# Reading a minibinder's interface with a dioxygenase

The surface we are looking at belongs to a dioxygenase from Actinomycetes. It includes a strand with acidic side chains, a glycine-rich loop carrying a methionine, and neighbouring loops with aromatic rings. A helical minibinder of 92 residues covers it.

The target sequence, possibly one domain of the enzyme: MERSGIVLRLWAAGEMPYRDGLYRPDDTALDLDVEGPGTYHPDAGQPIPFRLGEPLPVALAVEEDGTVEVDRFFESPLPDGSGSLCGGGGGMGNIGHLARLDADGSLRWAAFMFHSNPFLGVRYEGTTAVFSNDWWNELRLDLTDPAFA

The starting binder: GKTEAEKFMDQFGLVNKYIKKYEDAKAAGASEEELIAILNEYLDELDAMIARESPLPEHLKEVMERTKRGVKKEIERVRKEFKRRREESGEN

Co-folded model of the target and the binder:
């Protein structure tokens, strides 16, 4: 077994860095900013908008904020057969995570959101994946965006 | 008894109650003691739910045990943060 990087070692252990971000198996990452008030609000059907930001040094994020165990609640095949999308919660039950897996189950990317609440499922609208959290608030992800390919 | 789905919904409800309580207290400037008290109450309620709703589906049991570890980790973070504040402000 060759030595894995930080993201892959954590993912294999059911963990992620405890910081909002989009993480890749080669230990590159981008800041991720989830906008608006906390998604633990009772209003259903609200959007969970987000933005990708600057590069995030993964080792520094882990050093500063540590790691967290995550809980997978769903896994759904991508319509084009290239792999699957999965996600769930973790931490104190306040976080959400999403990930894209290759057809062989290897990680393509994983997104961590500190205040999204747990994601419980996904549906597809063309090339858009629509993830729902436990308040039925929705995060829409463009699968044609190179960041999420 | 309750269905598996109903037990999951109970767990989500408990989580949302305590996350809101904790985050509201933080926003209001609650003391270290107040924040830790909320988190300890949350741990107690998780234990009570586990006992009340047993037997739990194995997956839900694992989720709840990880949640408890997450809350314990948050207690540690609260203590570190307030220690840092005391050291930076000169309070002790």
């Amino acid at each position: 077994m060759e030595r894995s990087g930080i993201v892959l070692r954590l993912w294999a252990a059911g963990e992620m860095p405890y910081r909002d971000g989009l993480y890749r198996p080669d230990d590159t990452a981008l800041d991720l900013d989830v906008e608006g008030p906390g998604t633990y609000h009772p209003d259903a059907g609200q959007p969970i908008p987000f933005r990708l930001g600057e590069p995030l040094p993964v080792a520094l994020a882990v050093e500063e904020d540590g790691t967290v165990e995550v809980d997978r609640f769903f896994e759904s095949p991508l319509p084009d057969g290239s792999g699957s999308l999965c996600g769930g919660g973790g931490g104190m039950g306040n976080i959400g995570h999403l990930a894209r897996l290759d057809a062989d189950g290897s990680l393509r990317w994983a997104a961590f959101m500190f205040h999204s609440n747990p994601f419980l499922g996904v549906r597809y609208e063309g090339t858009t994946a629509v993830f729902s959290n436990d308040w039925w608030n929705e995060l829409r992800l463009d699968l044609t965006d190179p960041a999420f390919a | 008894g309750k269905t598996e789905a109903e037990k999951f919904m109970d767990q989500f409800g408990l989580v949302n109650k305590y996350i809101k309580k904790y985050e509201d207290a933080k926003a209001a400037g609650a003391s270290e003691e107040e924040l830790i008290a909320i988190l300890n109450e949350y741990l107690d309620e998780l234990d009570a739910m586990i006992a009340r709703e047993s037997p739990l589906p194995e997956h839900l049991k694992e989720v709840m045990e990880r949640t408890k570890r997450g809350v314990k980790k948050e207690i540690e973070r609260v203590r570190k943060e307030f220690k840092r504040r005391r050291e930076e402000s000169g309070e002790n």

The binder's first helix lies against target M92, G93, N94 and W135. Its second offers a hydrogen bond to the M92 backbone, and its third runs from target F73, past D71 and E69, to M92 and Y18.

All structures and outcomes here are model predictions, and experiments might show different effects on binding. Each mutant changes the best binder so far, the incumbent, and is compared with it.

## The glycine-rich loop and the acidic strand

We begin with V15->I, at a first-helix valine resting on target G93. The prediction is essentially unchanged, so the starting design stays the incumbent. Isoleucine rests on the same glycine, and its extra carbon finds no new partner.

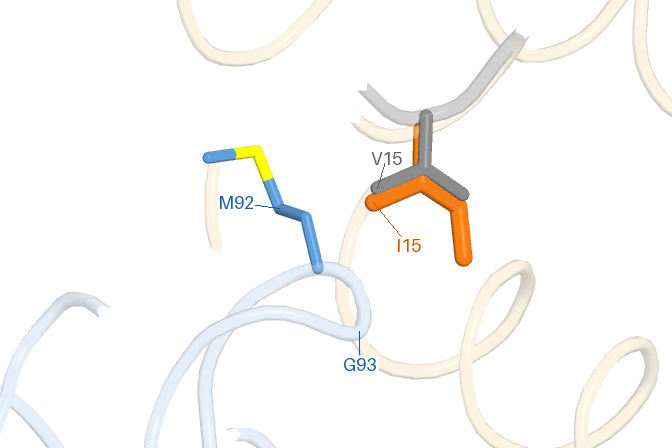
V15->I beside target M92 and G93, with the old binder laid onto the new pose, the old side chain gray, the new one orange and target residues blue. These views use one predicted model apiece and draw its polar contacts as dashes; the description keeps to bonds found in a majority of the models.

Next come Y42->F and E74->L together. Binder Y42 hydrogen-bonds to the backbone of target M92, while binder E74 lies against that methionine. The result is a large predicted loss. Phenylalanine, lacking the hydroxyl, keeps no steady contact, and leucine only grazes target Y18 and F114. Binder Y22 also leaves M92. Despite new loop contacts elsewhere, a looser hold on M92 may be the cost, though we cannot divide it between the changes.

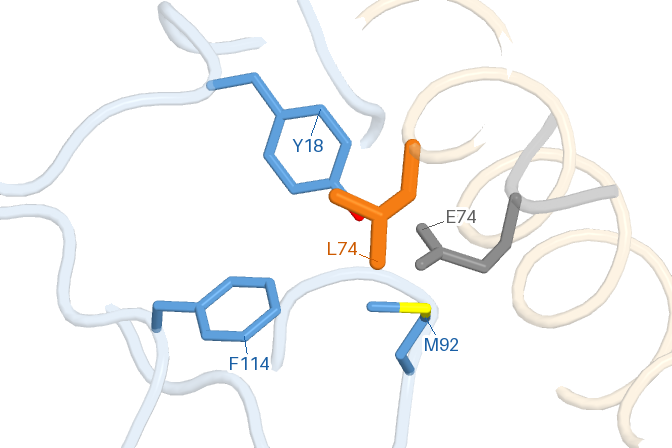
E74->L with target Y18, M92 and F114.

On the third helix, R66->H replaces an arginine that leans on target D71 and forms a salt bridge with it. This mutant is expected to be a weaker binder. Histidine hydrogen-bonds to D71 and touches target F73, but it is short and usually neutral, so it probably suits the acid less well.

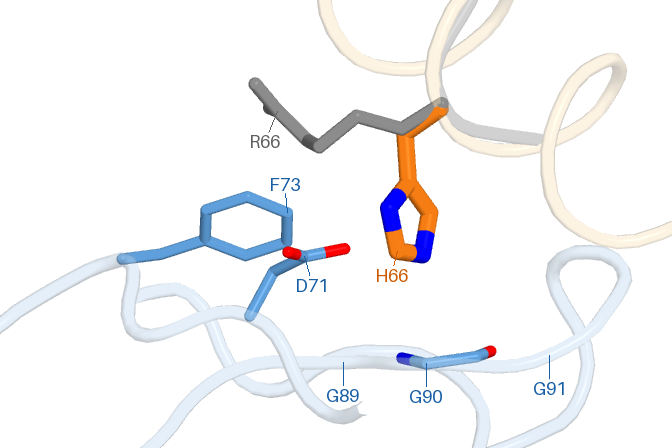
R66->H near target D71, F73 and G89 to G91, with the old binder laid onto the new pose.

Now take K20->I and K72->R, at binder lysines with no steady target contact. Here we get a predicted gain, and both changes enter the incumbent. Binder I20 settles against target H41 and binder F12 reaches target P118, while the new arginine stays unengaged. Added nonpolar contact could explain it, but neither change is tested alone.

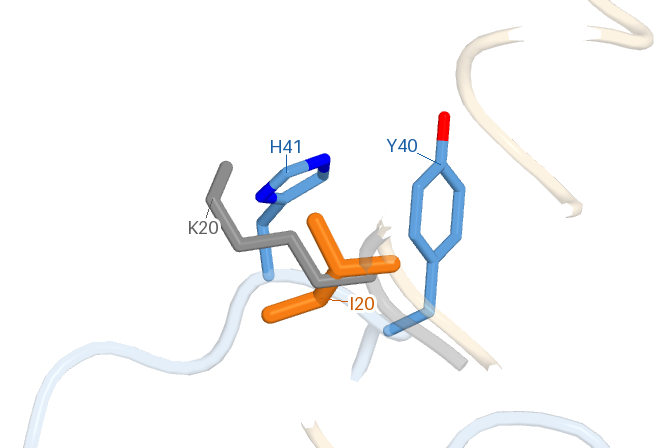
K20->I beside target Y40 and H41.

The following mutant combines V63->Y and R66->W. The valine touches target D71 and F73, and the arginine lies along target E69 and D71, pairing with the latter's charge. A weaker binder is predicted. Tyrosine hydrogen-bonds to target D134, while tryptophan hydrogen-bonds to D71 and spreads over F73, the loop glycines and P118. But the salt bridge goes, the pose shifts, and binder F12 and N16 lose contacts. The bulky rings may be displacing the binder.

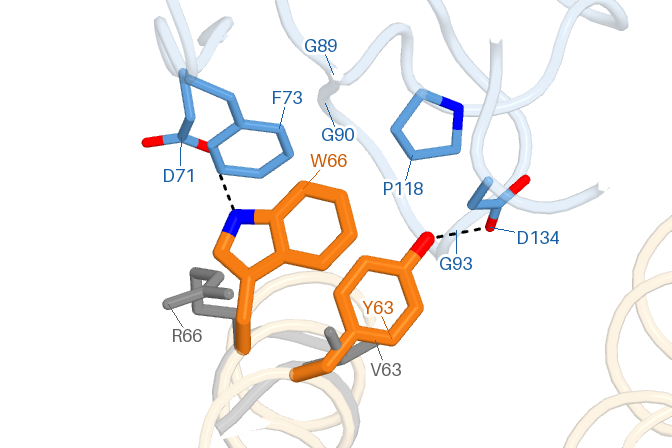
R66->W and V63->Y among target D71, F73, G89, G90, G93, P118 and D134, with the old binder laid onto the new pose.

## Around target M92 and Y18

What about E74->Y, at the glutamate lying against target M92? We see neither a predicted gain nor a loss, and the incumbent stands. Tyrosine keeps M92 and adds target F114, while binder I20 and Y22 lose contacts, perhaps an even trade. The acid at this position appears dispensable.

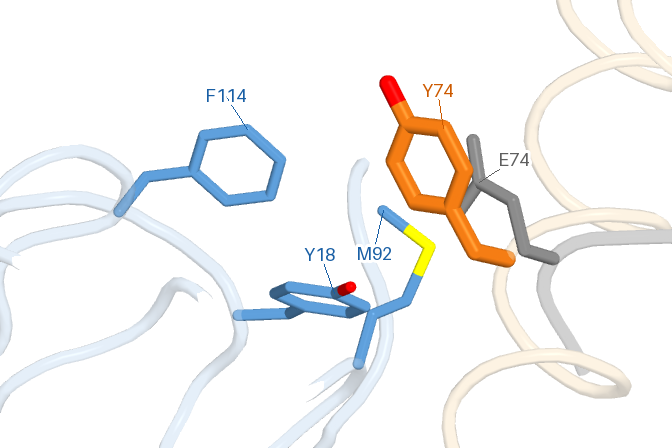
E74->Y with target Y18, M92 and F114.

One turn along, R77->M replaces an arginine resting on target Y18. That brings a predicted loss. Methionine lies against target D65 instead. Arginine's flat, charged end plausibly suits an aromatic ring near an acid better than a neutral chain does.

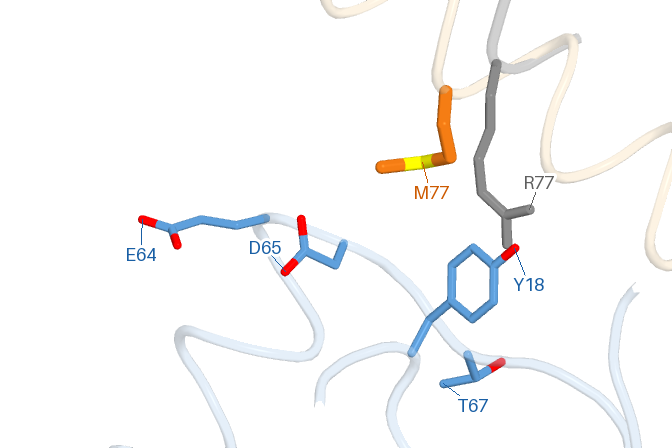
R77->M near target Y18, E64, D65 and T67.

We return to the valine over target G93 with V15->H. The mutant is expected to bind more weakly. Histidine still touches G93, and new polar contacts even appear at binder E74 and R77. The contacts alone do not explain this, though a polar ring may fit the glycine less comfortably than valine or isoleucine.

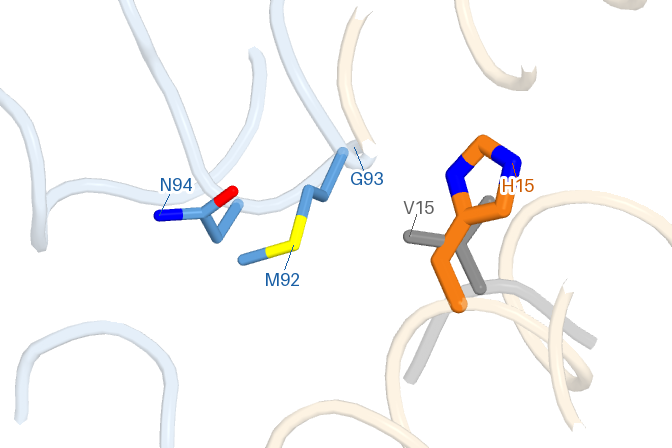
V15->H beside target M92, G93 and N94.

## The aromatic loops and the third helix

Consider N16->I with E23->D. Binder N16 hydrogen-bonds to target N117 and D134 and lies against W135, while binder E23 rests on target Y40. The predicted loss is large. Isoleucine touches Y40 and W135 but cannot make those hydrogen bonds, and aspartate bonds to target H115. The pose moves, and binder F12 leaves target P118 and L120. The asparagine may help position the helix, although the pair leaves that unproven.

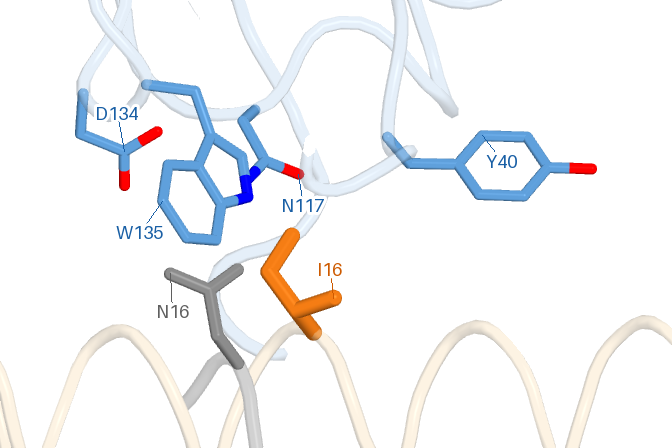
N16->I among target Y40, N117, D134 and W135.

Y22->F and E23->K alter neighbours that touch target M92 and Y40, respectively. We should expect a much weaker binder. Both replacements keep those partners, but binder N16 loses its bond to target N117, and binder I20 leaves target H41. The missing hydroxyl or the reversed charge could be responsible; the contacts do not tell us which.

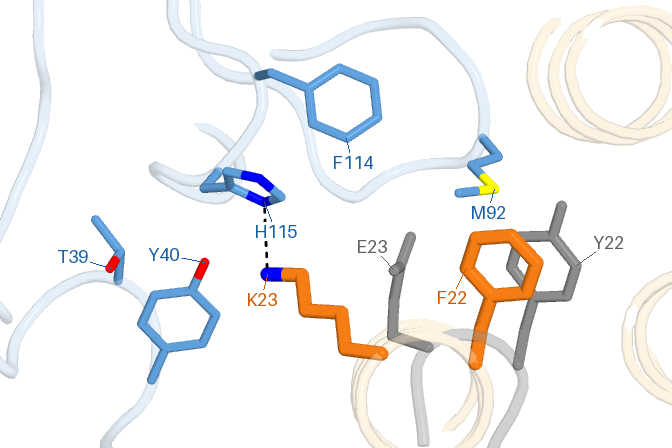
E23->K and Y22->F with target T39, Y40, M92, F114 and H115.

Back on the third helix, V63->T changes the valine against target D71 and F73, and E74->P changes the glutamate against M92. This pair gives a large predicted loss. Threonine keeps only F73, and proline still touches M92. Proline lacks the backbone hydrogen a helix needs, making it a natural suspect, but the more polar threonine may contribute.

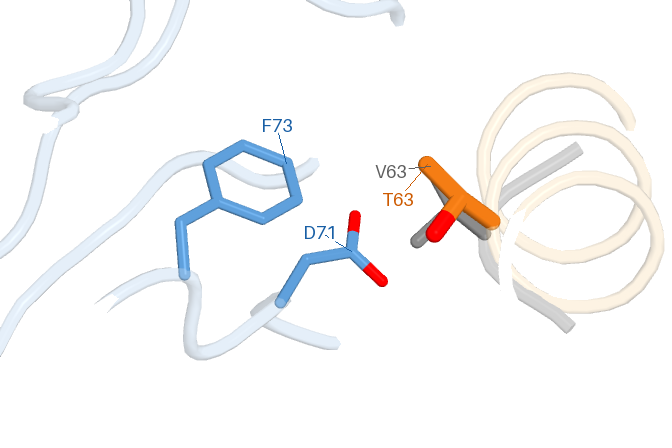
V63->T beside target D71 and F73.

With R66->L, we revisit the arginine that lies along target E69 and forms the D71 salt bridge. Weaker binding is expected. Leucine touches both acids and target G90, yet offers no charge, and several first-helix contacts disappear. As with histidine and tryptophan, contact alone seems a poor substitute for the ion pair.

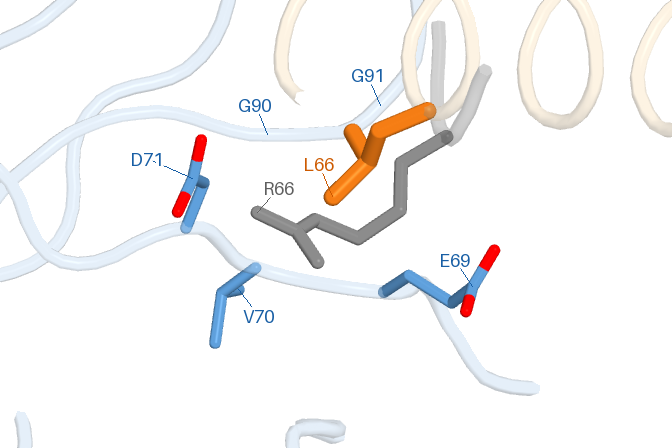
R66->L near target E69, V70, D71, G90 and G91.

## The first helix and the polar contacts

Q11->Y changes a first-helix glutamine with no steady target contact. This mutant is expected to be a stronger binder, and it becomes the incumbent. The tyrosine merely brushes target G93, and binder I20 loses target H41, so the contacts offer little explanation.

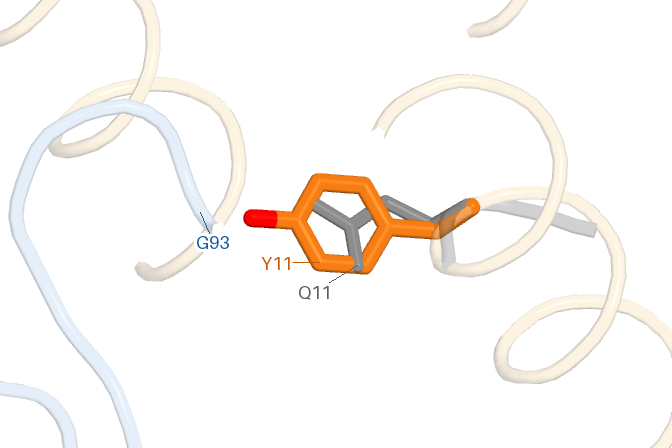
Q11->Y near target G93.

Then comes I20->F, where the isoleucine now rests on target Y40. Predicted binding holds about level, and we keep isoleucine. Phenylalanine reaches target Y40, H41, P42 and W135, while binder F12 loses target D134. A wider footprint need not bring a predicted gain.

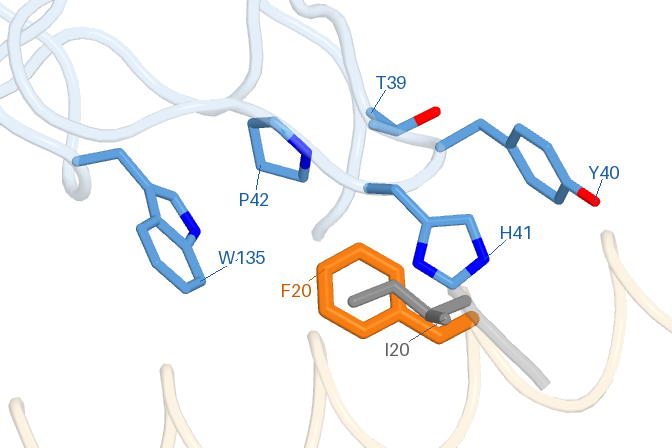
I20->F among target T39, Y40, H41, P42 and W135.

Now pair Y42->F with R69->Y. The binder's tyrosine hydrogen-bonds to the target M92 backbone, and its arginine forms a salt bridge with target E69. A large predicted loss follows. Each new ring only skims its partner, and binder N16 and D24 lose hydrogen bonds too. Both mutants carrying Y42->F fare poorly, which suggests the hydroxyl matters, but each includes another change.

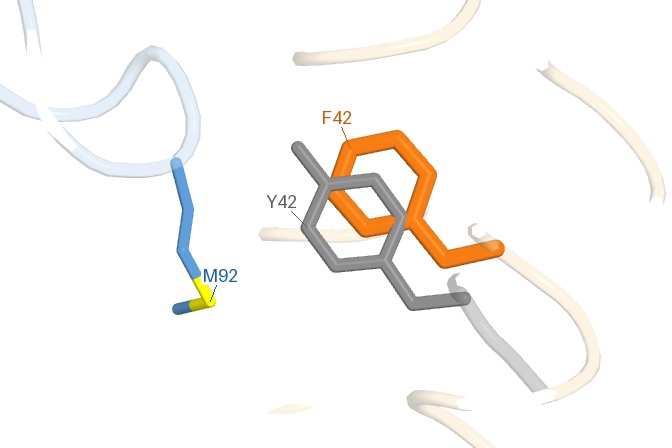
Y42->F beside target M92.

H59->Y and R66->K both face the strand. Binder H59 hydrogen-bonds to the backbone of target R72 and touches F73, while binder R66 lies along target E69 and bridges to D71. The prediction hardly moves, so neither change is kept. Tyrosine makes no steady contact, but lysine preserves the salt bridge and adds a hydrogen bond to the target V70 backbone. That fits a preference for positive charge here, though the changes could offset each other.

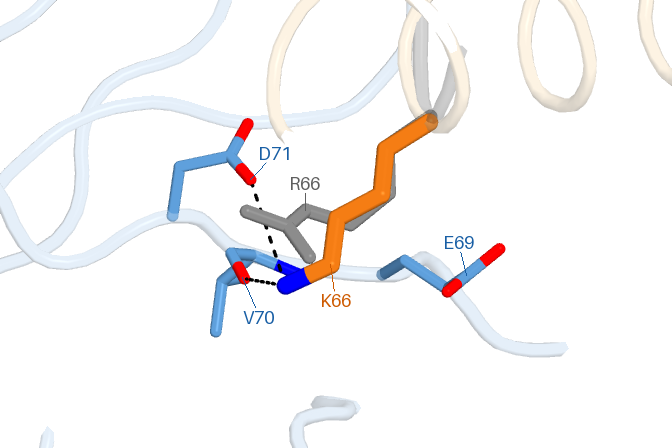
R66->K with target E69, V70 and D71.

## What the surface asks of a binder

The best design carries Q11->Y, K20->I and K72->R. It is expected to be a much stronger binder than the start, and its interface is modelled with confidence.

The final sequence: GKTEAEKFMDYFGLVNKYIIKYEDAKAAGASEEELIAILNEYLDELDAMIARESPLPEHLKEVMERTKRGVRKEIERVRKEFKRRREESGEN

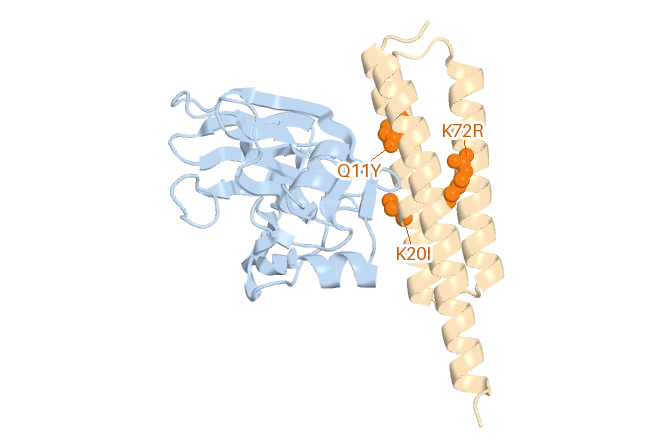
The whole final complex, with the target pale blue, the binder pale orange and side chains that differ from the start as orange spheres.

The predictions favor enclosing target M92 with binder I19, Y22, T67, V71 and E74, while binder Y42 hydrogen-bonds to its backbone. Position 74 also accepts tyrosine. Over target G93, position 15 prefers a compact nonpolar side chain such as valine or isoleucine.

Along the strand, they favor a long, positive side chain at binder position 66 for target D71. They also support keeping binder R77 against target Y18 and, less directly, binder R69 at target E69 and V63 at target F73.

On the first helix, the favored design has F12 against target P118 and L120, and N16 hydrogen-bonding to target N117, D134 and W135. Beside target Y40, it keeps E23 and takes isoleucine or phenylalanine at position 20. Tyrosine at position 11 helps for unclear reasons.

What should we avoid? The predictions argue against neutral residues at binder positions 66 and 77 and histidine at 15. More tentatively, since the evidence comes from paired changes, they discourage proline within the third helix, bulky rings together at 63 and 66, and removing the hydrogen-bonding groups at 16 and 42.